# Substitutions in a minibinder against a PTS system IIA component

The target was the PTS system IIA component (Glc family) from Bacillota.

Target sequence: MKNTVITSPFKGLVKKLETIDDTAFASGAIGQGIAIEPEEGKVYAPVAGTVTTLFPTHHAIGITSDEGAEVLIHVGMDTVRLEGEHFTAHIKQGDRVEIGQLLLEFDQEKIEAAGYSLITPVVVTNFSDYDVVIMEQTEVEMQDLIMELRAK

Starting binder sequence: MKIEELIDEFIEKNKDDFDSIVRYAKKGERIKAIVIFIELFKKLSEIAIKHPDKFDEIAEILLKKAKENSEYSSVFAFLLFMLIKSRNKILKLN

Predicted complex (target, then binder):
């Protein structure tokens, strides 16, 4: 059985997913993982794999790891409502990425000034295929181990 | 307004999202479907939060829609699943 490691796409503060104000992510039904309050407006690849989804507003990106894990990074809460303002993608759907590769940039000051939280879920959407082991952390650096997936 | 009418209005106002979720799911673009679904579910959850005494009725309406509407059956089923799974947070229990 092959284990998959998920690394942090940000430097920031870790929050338990079930505690955030977003009912969809907090339910655990979208995916299992954590939320991170980012310190910088840059998103880095948490796994090596393929960008299988770049949402048109650039606030959400899905990467399928080389091992088959589906990772969703959703920058902020309700930020789809910005309609792409303050987000810049550096990759496109179909691109291969390596751990630590820059994916997206976002303007923290402008997003917060517009009234949006930048708390960012990082979740495994095909979690039913795994035992998801979440690291006990309060702060992370980019590329710190945040999750280990053990195939069922 | 009756809770069924609110749910019917919710469906009508968000028909483009229902259509997009089905379309992206059929194309294998699962994460795009999920991101749209998140917004759809949050709108539904706002209705449930505002009408906590109607939570079970909302769930029954969604179940009925899932059984009767073949086009959006899977969307209604997953909305129902998420609503039930979120019950304690929506109703502020615990």
């Amino acid at each position: 059985m092959k284990n998959t490691v998920i690394t942090s796409p940000f430097k920031g503060l870790v929050k338990k997913l079930e505690t955030i104000d977003d009912t969809a992510f907090a339910s655990g039904a979208i995916g299992q993982g954590i939320a991170i309050e980012p310190e910088e407006g840059k998103v880095y690849a948490p796994v090596a794999g393929t960008v299988t989804t770049l949402f048109p507003t650039h606030h959400a990106i899905g990467i399928t790891s080389d091992e088959g894990a589906e990772v969703l990074i959703h920058v902020g809460m309700d930020t789809v409502r910005l309609e792409g303002e303050h987000f810049t993608a550096h990759i496109k759907q179909g691109d291969r990425v390596e751990i630590g590769q820059l994916l997206l940039e976002f303007d923290q000051e402008k997003i917060e000034a517009a009234g949006y939280s930048l708390i960012t879920p990082v979740v495994v959407t095909n979690f039913s295929d795994y035992d998801v082991v979440i690291m006990e952390q309060t702060e992370v650096e980019m590329q710190d181990l945040i999750m280990e997936l053990r195939a069922k | 307004m009756k809770i069924e009418e609110l749910i019917d209005e919710f469906i009508e106002k968000n028909k483009d999202d229902f259509d997009s979720i089905v379309r992206y799911a059929k194309k294998g673009e699962r994460i795009k479907a999920i991101v749209i679904f998140i917004e759809l579910f949050k709108k539904l959850s706002e209705i449930a939060i505002k009408h906590p005494d109607k939570f079970d009725e909302i769930a029954e309406i969604l179940l009925k829609k899932a059984k009767e509407n073949s086009e959006y059956s899977s969307v209604f089923a997953f909305l129902l699943f998420m609503l039930i799974k979120s019950r304690n947070k929506i109703l502020k229990l615990n």

All structures and outcomes came from comparing computed models of the complex, and none was measured.

## Mutant 1: F41T and F81Y

In the starting binder, Phe41 of helix 2 lay against target Thr23 and Ala24, and Phe81 of helix 4 against target Ala29. Carrying F41T and F81Y, the modelled complex appeared less stable than the starting design, which remained the current lead.

Tyr81 still met Ala29, but Thr41 only grazed Ala24. Losing the large ring at position 41 was the likelier cause, although this pair did not separate the two effects.

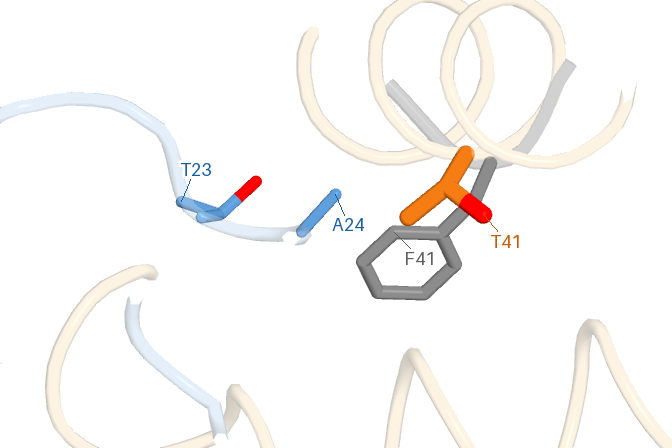
F41T beside target Thr23 and Ala24, with the old side chain gray, the new one orange and target residues blue. The close-ups each come from a single predicted structure, whose polar contacts are dashed; the text follows the consensus of the predictions, so the two can differ.

## Mutant 2: I31S and M82N

Binder Ile31 rested on target Thr53 and Gly62, while binder Met82 covered target Ala24, Ala29 and Ile30. Introducing I31S and M82N sharply decreased the predicted affinity.

The mutant could not be placed reliably on the target, so its contacts were unknown. Making two hydrophobic side chains polar probably weakened packing from both helices, but neither substitution could be blamed alone.

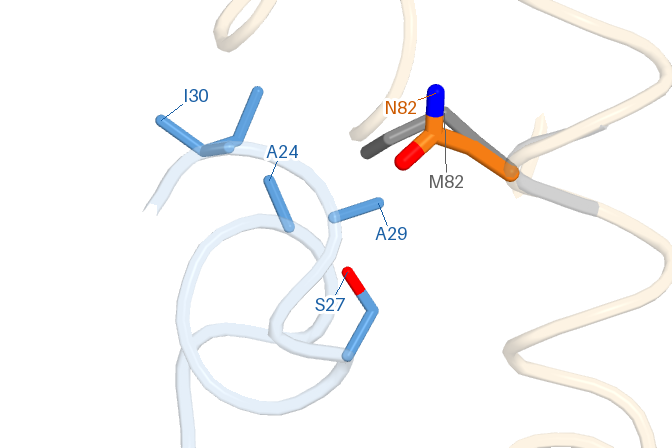
M82N, overlaid on the earlier design's pose, with target Ala24, Ser27, Ala29 and Ile30.

## Mutant 3: E39Q

Glu39 in binder helix 2 touched target Val80 and sat near the like charge of target Asp78. According to the prediction, the E39Q mutant bound about as well as the current lead, and it was not kept.

Gln39 retained the Val80 contact. Removing the charge brought no clear benefit, suggesting that any repulsion from Asp78 had cost little.

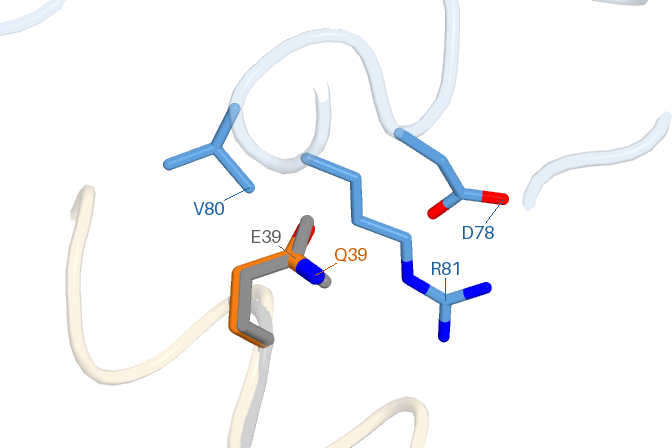
E39Q with target Asp78, Val80 and Arg81.

## Mutant 4: I38V

Binder Ile38 sat against a hydrophobic patch formed by target Ala24, Phe25 and Ile30. With I38V, the modelled complex appeared about as stable as the current lead, and isoleucine stayed.

Valine, one carbon smaller but similarly branched, reached the same residues, which probably explained the tolerance.

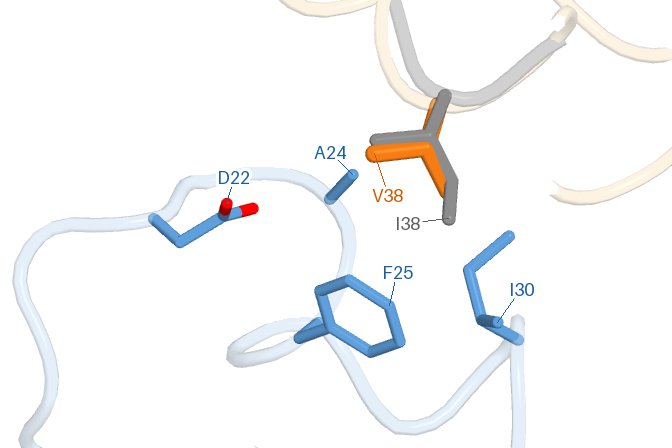
I38V with target Asp22, Ala24, Phe25 and Ile30.

## Mutant 5: M82I

Met82 extended from binder helix 4 to target Ala24, Ala29 and Ile30. Introducing M82I increased the predicted affinity, and this mutant became the current lead.

Ile82 touched only Ala29. Binder Lys42 shifted its packing from target Asp22 to Asp78, binder Ile38 left target Ala24, and binder Ser45 lost its hydrogen bond to target Thr23. These contacts did not explain the gain, though a stiffer hydrophobic side chain may cost less to order than methionine.

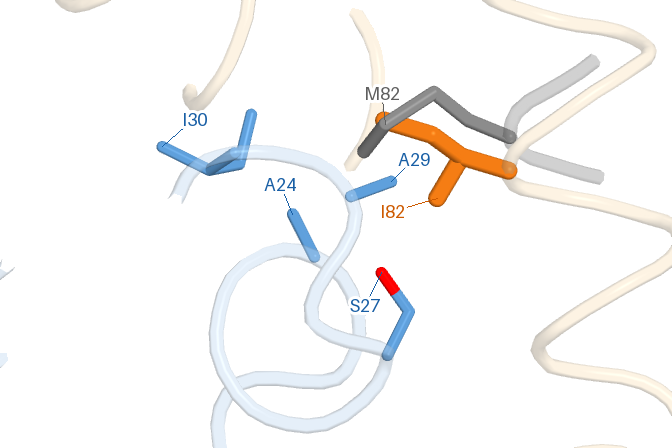
M82I with target Ala24, Ser27, Ala29 and Ile30.

## Mutant 6: K32Y

Lys32 in binder helix 2 leaned on target Thr53 and hydrogen-bonded to target Gln93. The K32Y mutant was predicted to bind better than the current lead and replaced it, with M82I carried along.

Tyr32 gave up the hydrogen bond but spread across target Thr53, Phe55 and Pro56, and binder Ile31 gained contact with target Glu70. An aromatic ring probably suited the nonpolar faces of phenylalanine and proline better than a flexible, charged chain.

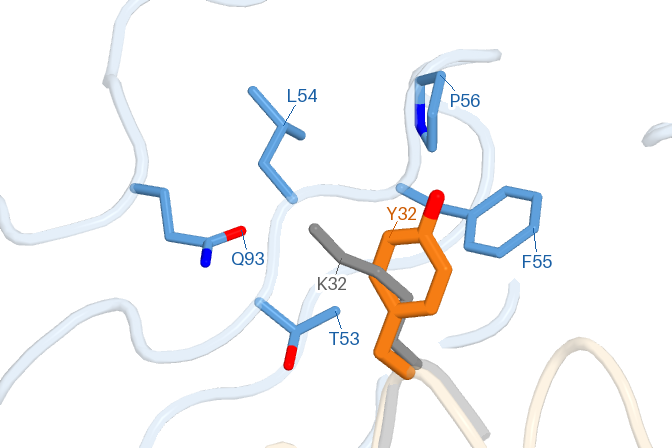
K32Y with target Thr53, Leu54, Phe55, Pro56 and Gln93.

## Mutant 7: F78N and F81Y

In binder helix 4, Phe78 contacted target Ala29 and Ile30, and Phe81 also met Ala29. Carrying F78N and F81Y, the computed complex appeared about as stable as the current lead, so neither was adopted.

Asn78 made no lasting contact with the target, while Tyr81 stayed on Ala29. The packing supplied by Phe78 therefore seemed dispensable.

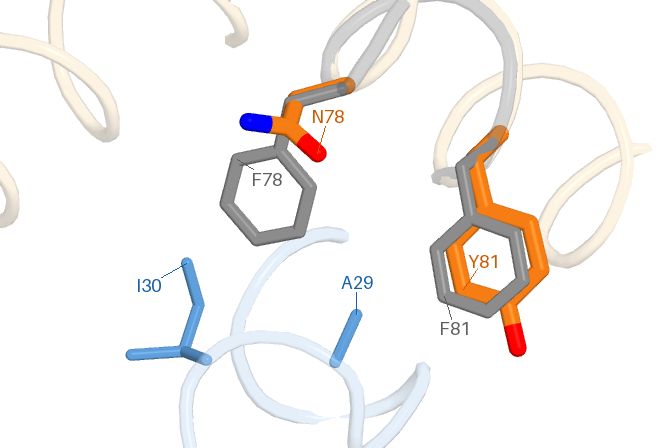
F78N and F81Y with target Ala29 and Ile30.

## Mutant 8: I34T and S45N

Binder Ile34 lay against target Ile30 and Thr125, and binder Ser45 only brushed target Thr23. Introducing I34T and S45N left the predicted affinity essentially unchanged, and the current lead stood.

Thr34 kept only Ile30, while Asn45 packed against Thr23 and hydrogen-bonded to it. Binder Lys85 gained a hydrogen bond to the backbone of target Ser27, and binder Arg30 lost one to that of Thr125. Gains and losses may have cancelled, or each may have been small.

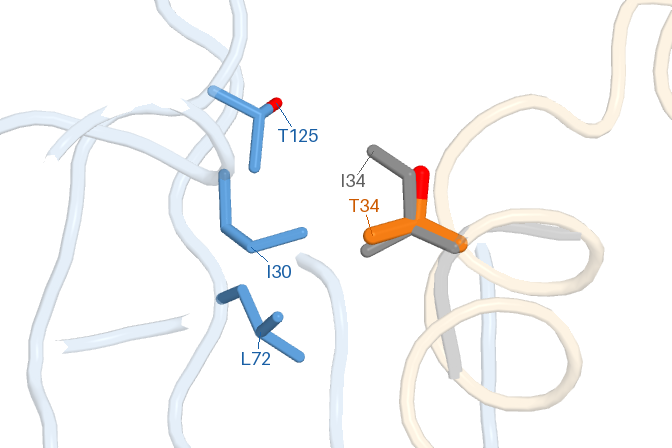
I34T with target Ile30, Leu72 and Thr125.

## Mutant 9: Y32W and S45T

Binder Tyr32 covered target Thr53, Phe55 and Pro56, whereas binder Ser45 hardly reached target Thr23. According to the prediction, the mutant with Y32W and S45T bound much like the current lead, which was retained.

Trp32 covered the same residues, and Thr45 remained marginal. A new salt bridge joined binder Glu46 to target Arg81, but binder Ile38 lost target Ile30. The larger ring apparently offered little beyond tyrosine.

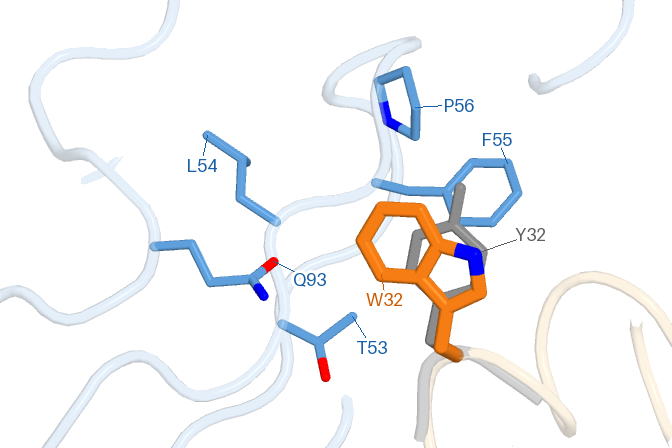
Y32W with target Thr53, Leu54, Phe55, Pro56 and Gln93.

## Mutant 10: V35D

Val35 in binder helix 2 nestled against target Phe55 and Ala60. Carrying V35D, the modelled complex appeared far less stable than the current lead.

Asp35 instead hydrogen-bonded to target His59 and His74 and touched target Val80. Binder Arg30 lost its salt bridge to target Glu70 and its hydrogen bond to the backbone of target Thr125. The new bonds probably could not repay the cost of stripping water from a carboxylate and disturbing the surrounding interface.

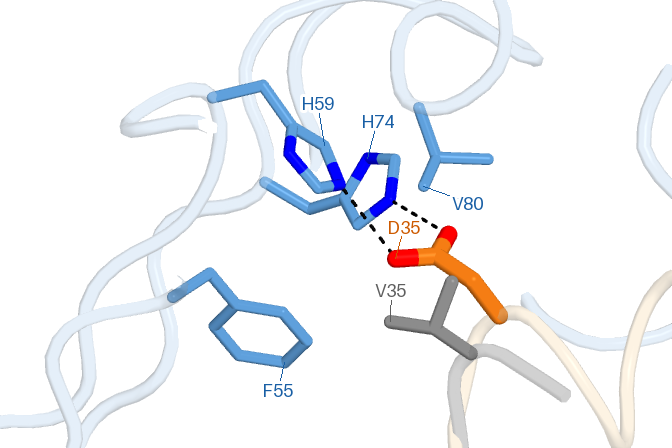
V35D, with the old binder overlaid on the new pose, beside target Phe55, His59, His74 and Val80.

## Mutant 11: S45E and F81E

Binder Ser45 made only glancing contact with target Thr23, and binder Phe81 rested on target Ala29. Introducing S45E and F81E increased the predicted affinity, and both joined M82I and K32Y in the current lead.

Glu45 packed against Thr23 and hydrogen-bonded to it, while Glu81 largely withdrew from Ala29. Binder Ile82 and Ile90 gained contacts with target Ala24 and Thr23, respectively. A closer fit around Thr23 may have helped, but Asn45 had made similar contacts without a net gain, and neither glutamate was tested alone.

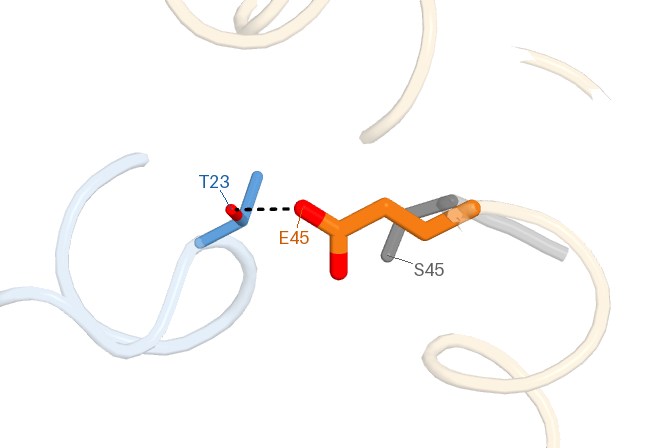
S45E with target Thr23.

## Mutant 12: I31Y and Y32I

Binder Ile31 sat on the target's strands at Thr53, Gly62, Glu70 and Leu72, with binder Tyr32 over target Thr53, Phe55 and Pro56. The mutant with I31Y and Y32I was predicted to bind worse than the current lead.

Tyr31 kept the old contacts, reached target Thr52, and hydrogen-bonded to target Thr64 and the backbone of Ile63 and Val71. However, Ile32 missed Pro56, and binder Val35 and Ile36 lost target Ala60 and Phe55, respectively. Either the missing ring at 32 or the added bulk at 31 could have outweighed the new bonds.

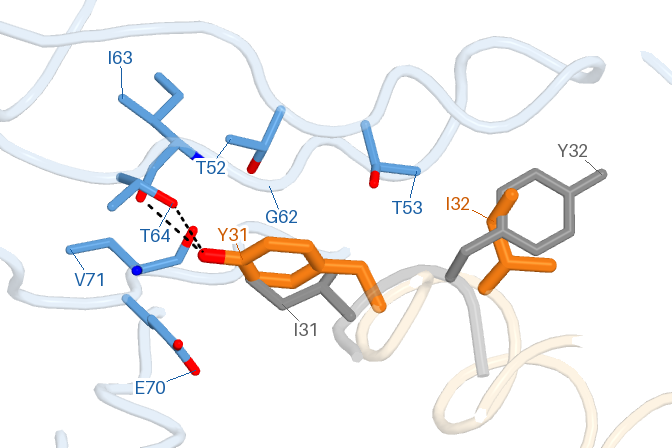
I31Y and Y32I with target Thr52, Thr53, Gly62, Ile63, Thr64, Glu70 and Val71.

## Mutant 13: I34V

Ile34 in binder helix 2 spanned target Ile30 and Thr125. With I34V, the computed complex appeared about as stable as the current lead, which stayed in place.

Val34 held only Ile30, as threonine had, suggesting that reaching Thr125 from this position mattered little.

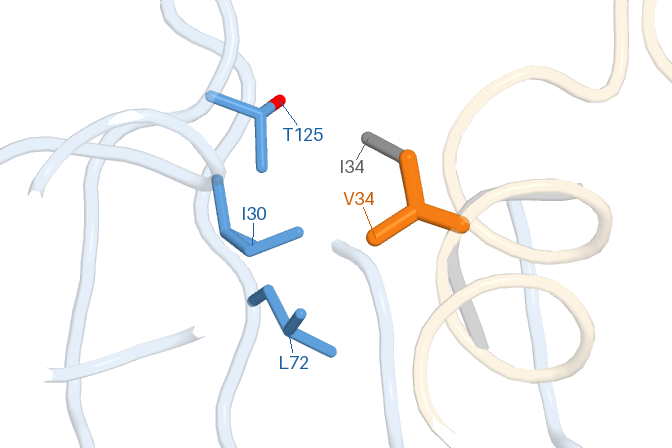
I34V with target Ile30, Leu72 and Thr125.

## Mutant 14: F78M

Binder Phe78 lay on the target loop at Ala29 and Ile30. Introducing F78M left the predicted affinity about the same, and the substitution was not kept.

Met78 merely skimmed Ala29. Together with the asparagine tried earlier, this implied that position 78 contributed little.

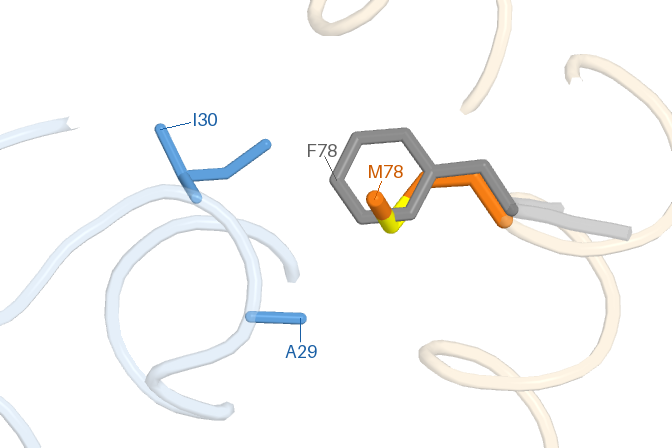
F78M with target Ala29 and Ile30.

## Mutant 15: F41T

In the current lead, binder Phe41 pressed against target Thr23. According to the prediction, the F41T mutant bound worse than that lead.

Thr41 scarcely reached target Ala24, and binder Ile90 lost Thr23, although binder Ser86 gained a hydrogen bond to the Thr23 backbone. This isolated a substitution from the first mutant and suggested that a small polar side chain could not replace the ring's broad packing surface.

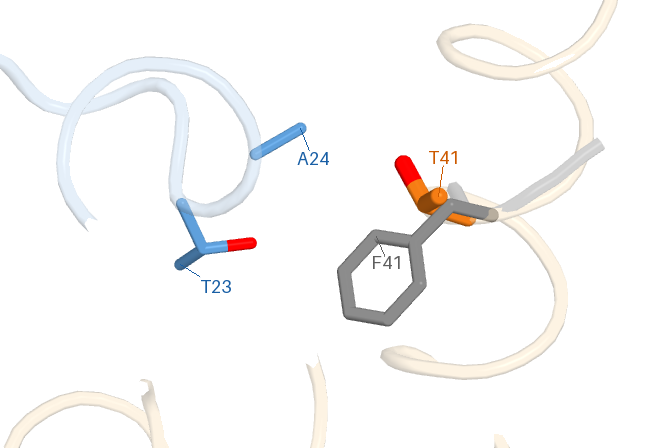
F41T with target Thr23 and Ala24.

## Mutant 16: I36K and E45S

Binder Ile36 touched target Phe55, and binder Glu45 both packed against and hydrogen-bonded to target Thr23. Carrying I36K and E45S, the modelled complex appeared less stable than the current lead.

Lys36 still met Phe55, but Ser45 had no persistent contact, and binder Phe41 and Ile90 both left Thr23. This was consistent with Glu45 supporting the fit there, though a charge beside Phe55 could also have been costly.

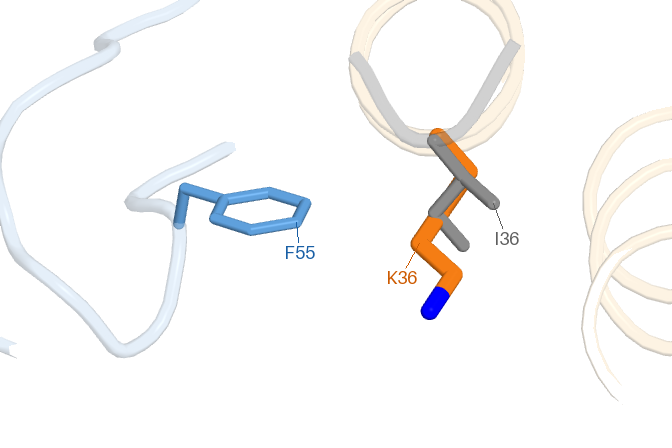
I36K with target Phe55.

## The final design

The best design was mutant 11, which carried K32Y, S45E, F81E and M82I. It was predicted to bind far better than the starting design, and its interface was modelled with confidence.

Final binder sequence: MKIEELIDEFIEKNKDDFDSIVRYAKKGERIYAIVIFIELFKKLEEIAIKHPDKFDEIAEILLKKAKENSEYSSVFAFLLEILIKSRNKILKLN

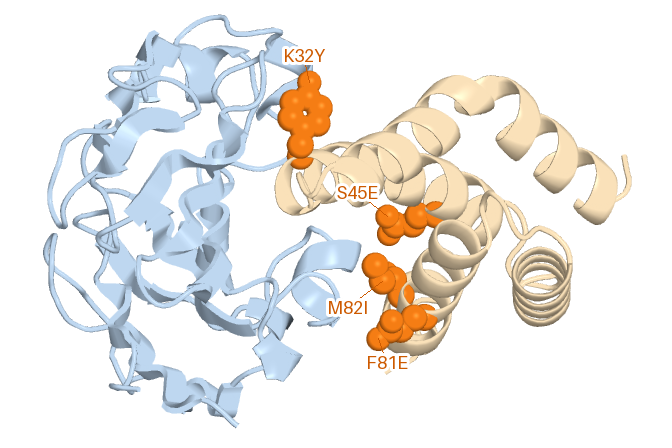
The whole final complex, with the target pale blue, the binder pale orange and the side chains that differ from the start as orange spheres.

## What this target wants from a binder

The predictions favored a largely hydrophobic face on binder helix 2. Around target Thr53, Phe55 and Pro56, this meant an aromatic residue at binder position 32, with tyrosine and tryptophan performing similarly, and a compact nonpolar one such as valine at 35. Isoleucine was the safer choice at 31 and 36, although these were changed only in pairs. Around target Thr23, the favored binder residues were Phe41 and Glu45, the latter introduced together with Glu81. On helix 4, isoleucine was preferred to methionine at 82, facing target Ala24 and Ala29.

In the final model, binder Arg30 formed a salt bridge with target Glu70, and binder Lys42 with target Asp22 and Asp78, but neither position was varied. Binder positions 34 and 38 tolerated valine, 39 tolerated glutamine, and 78 and 81 did not appear to need a ring.

The predictions argued most strongly against aspartate at 35 and against making 31 and 82 polar together. They also disfavored threonine at 41 and the pairs I31Y with Y32I and I36K with E45S. Overall, they favored preserving the central nonpolar packing over adding hydrogen bonds at its expense.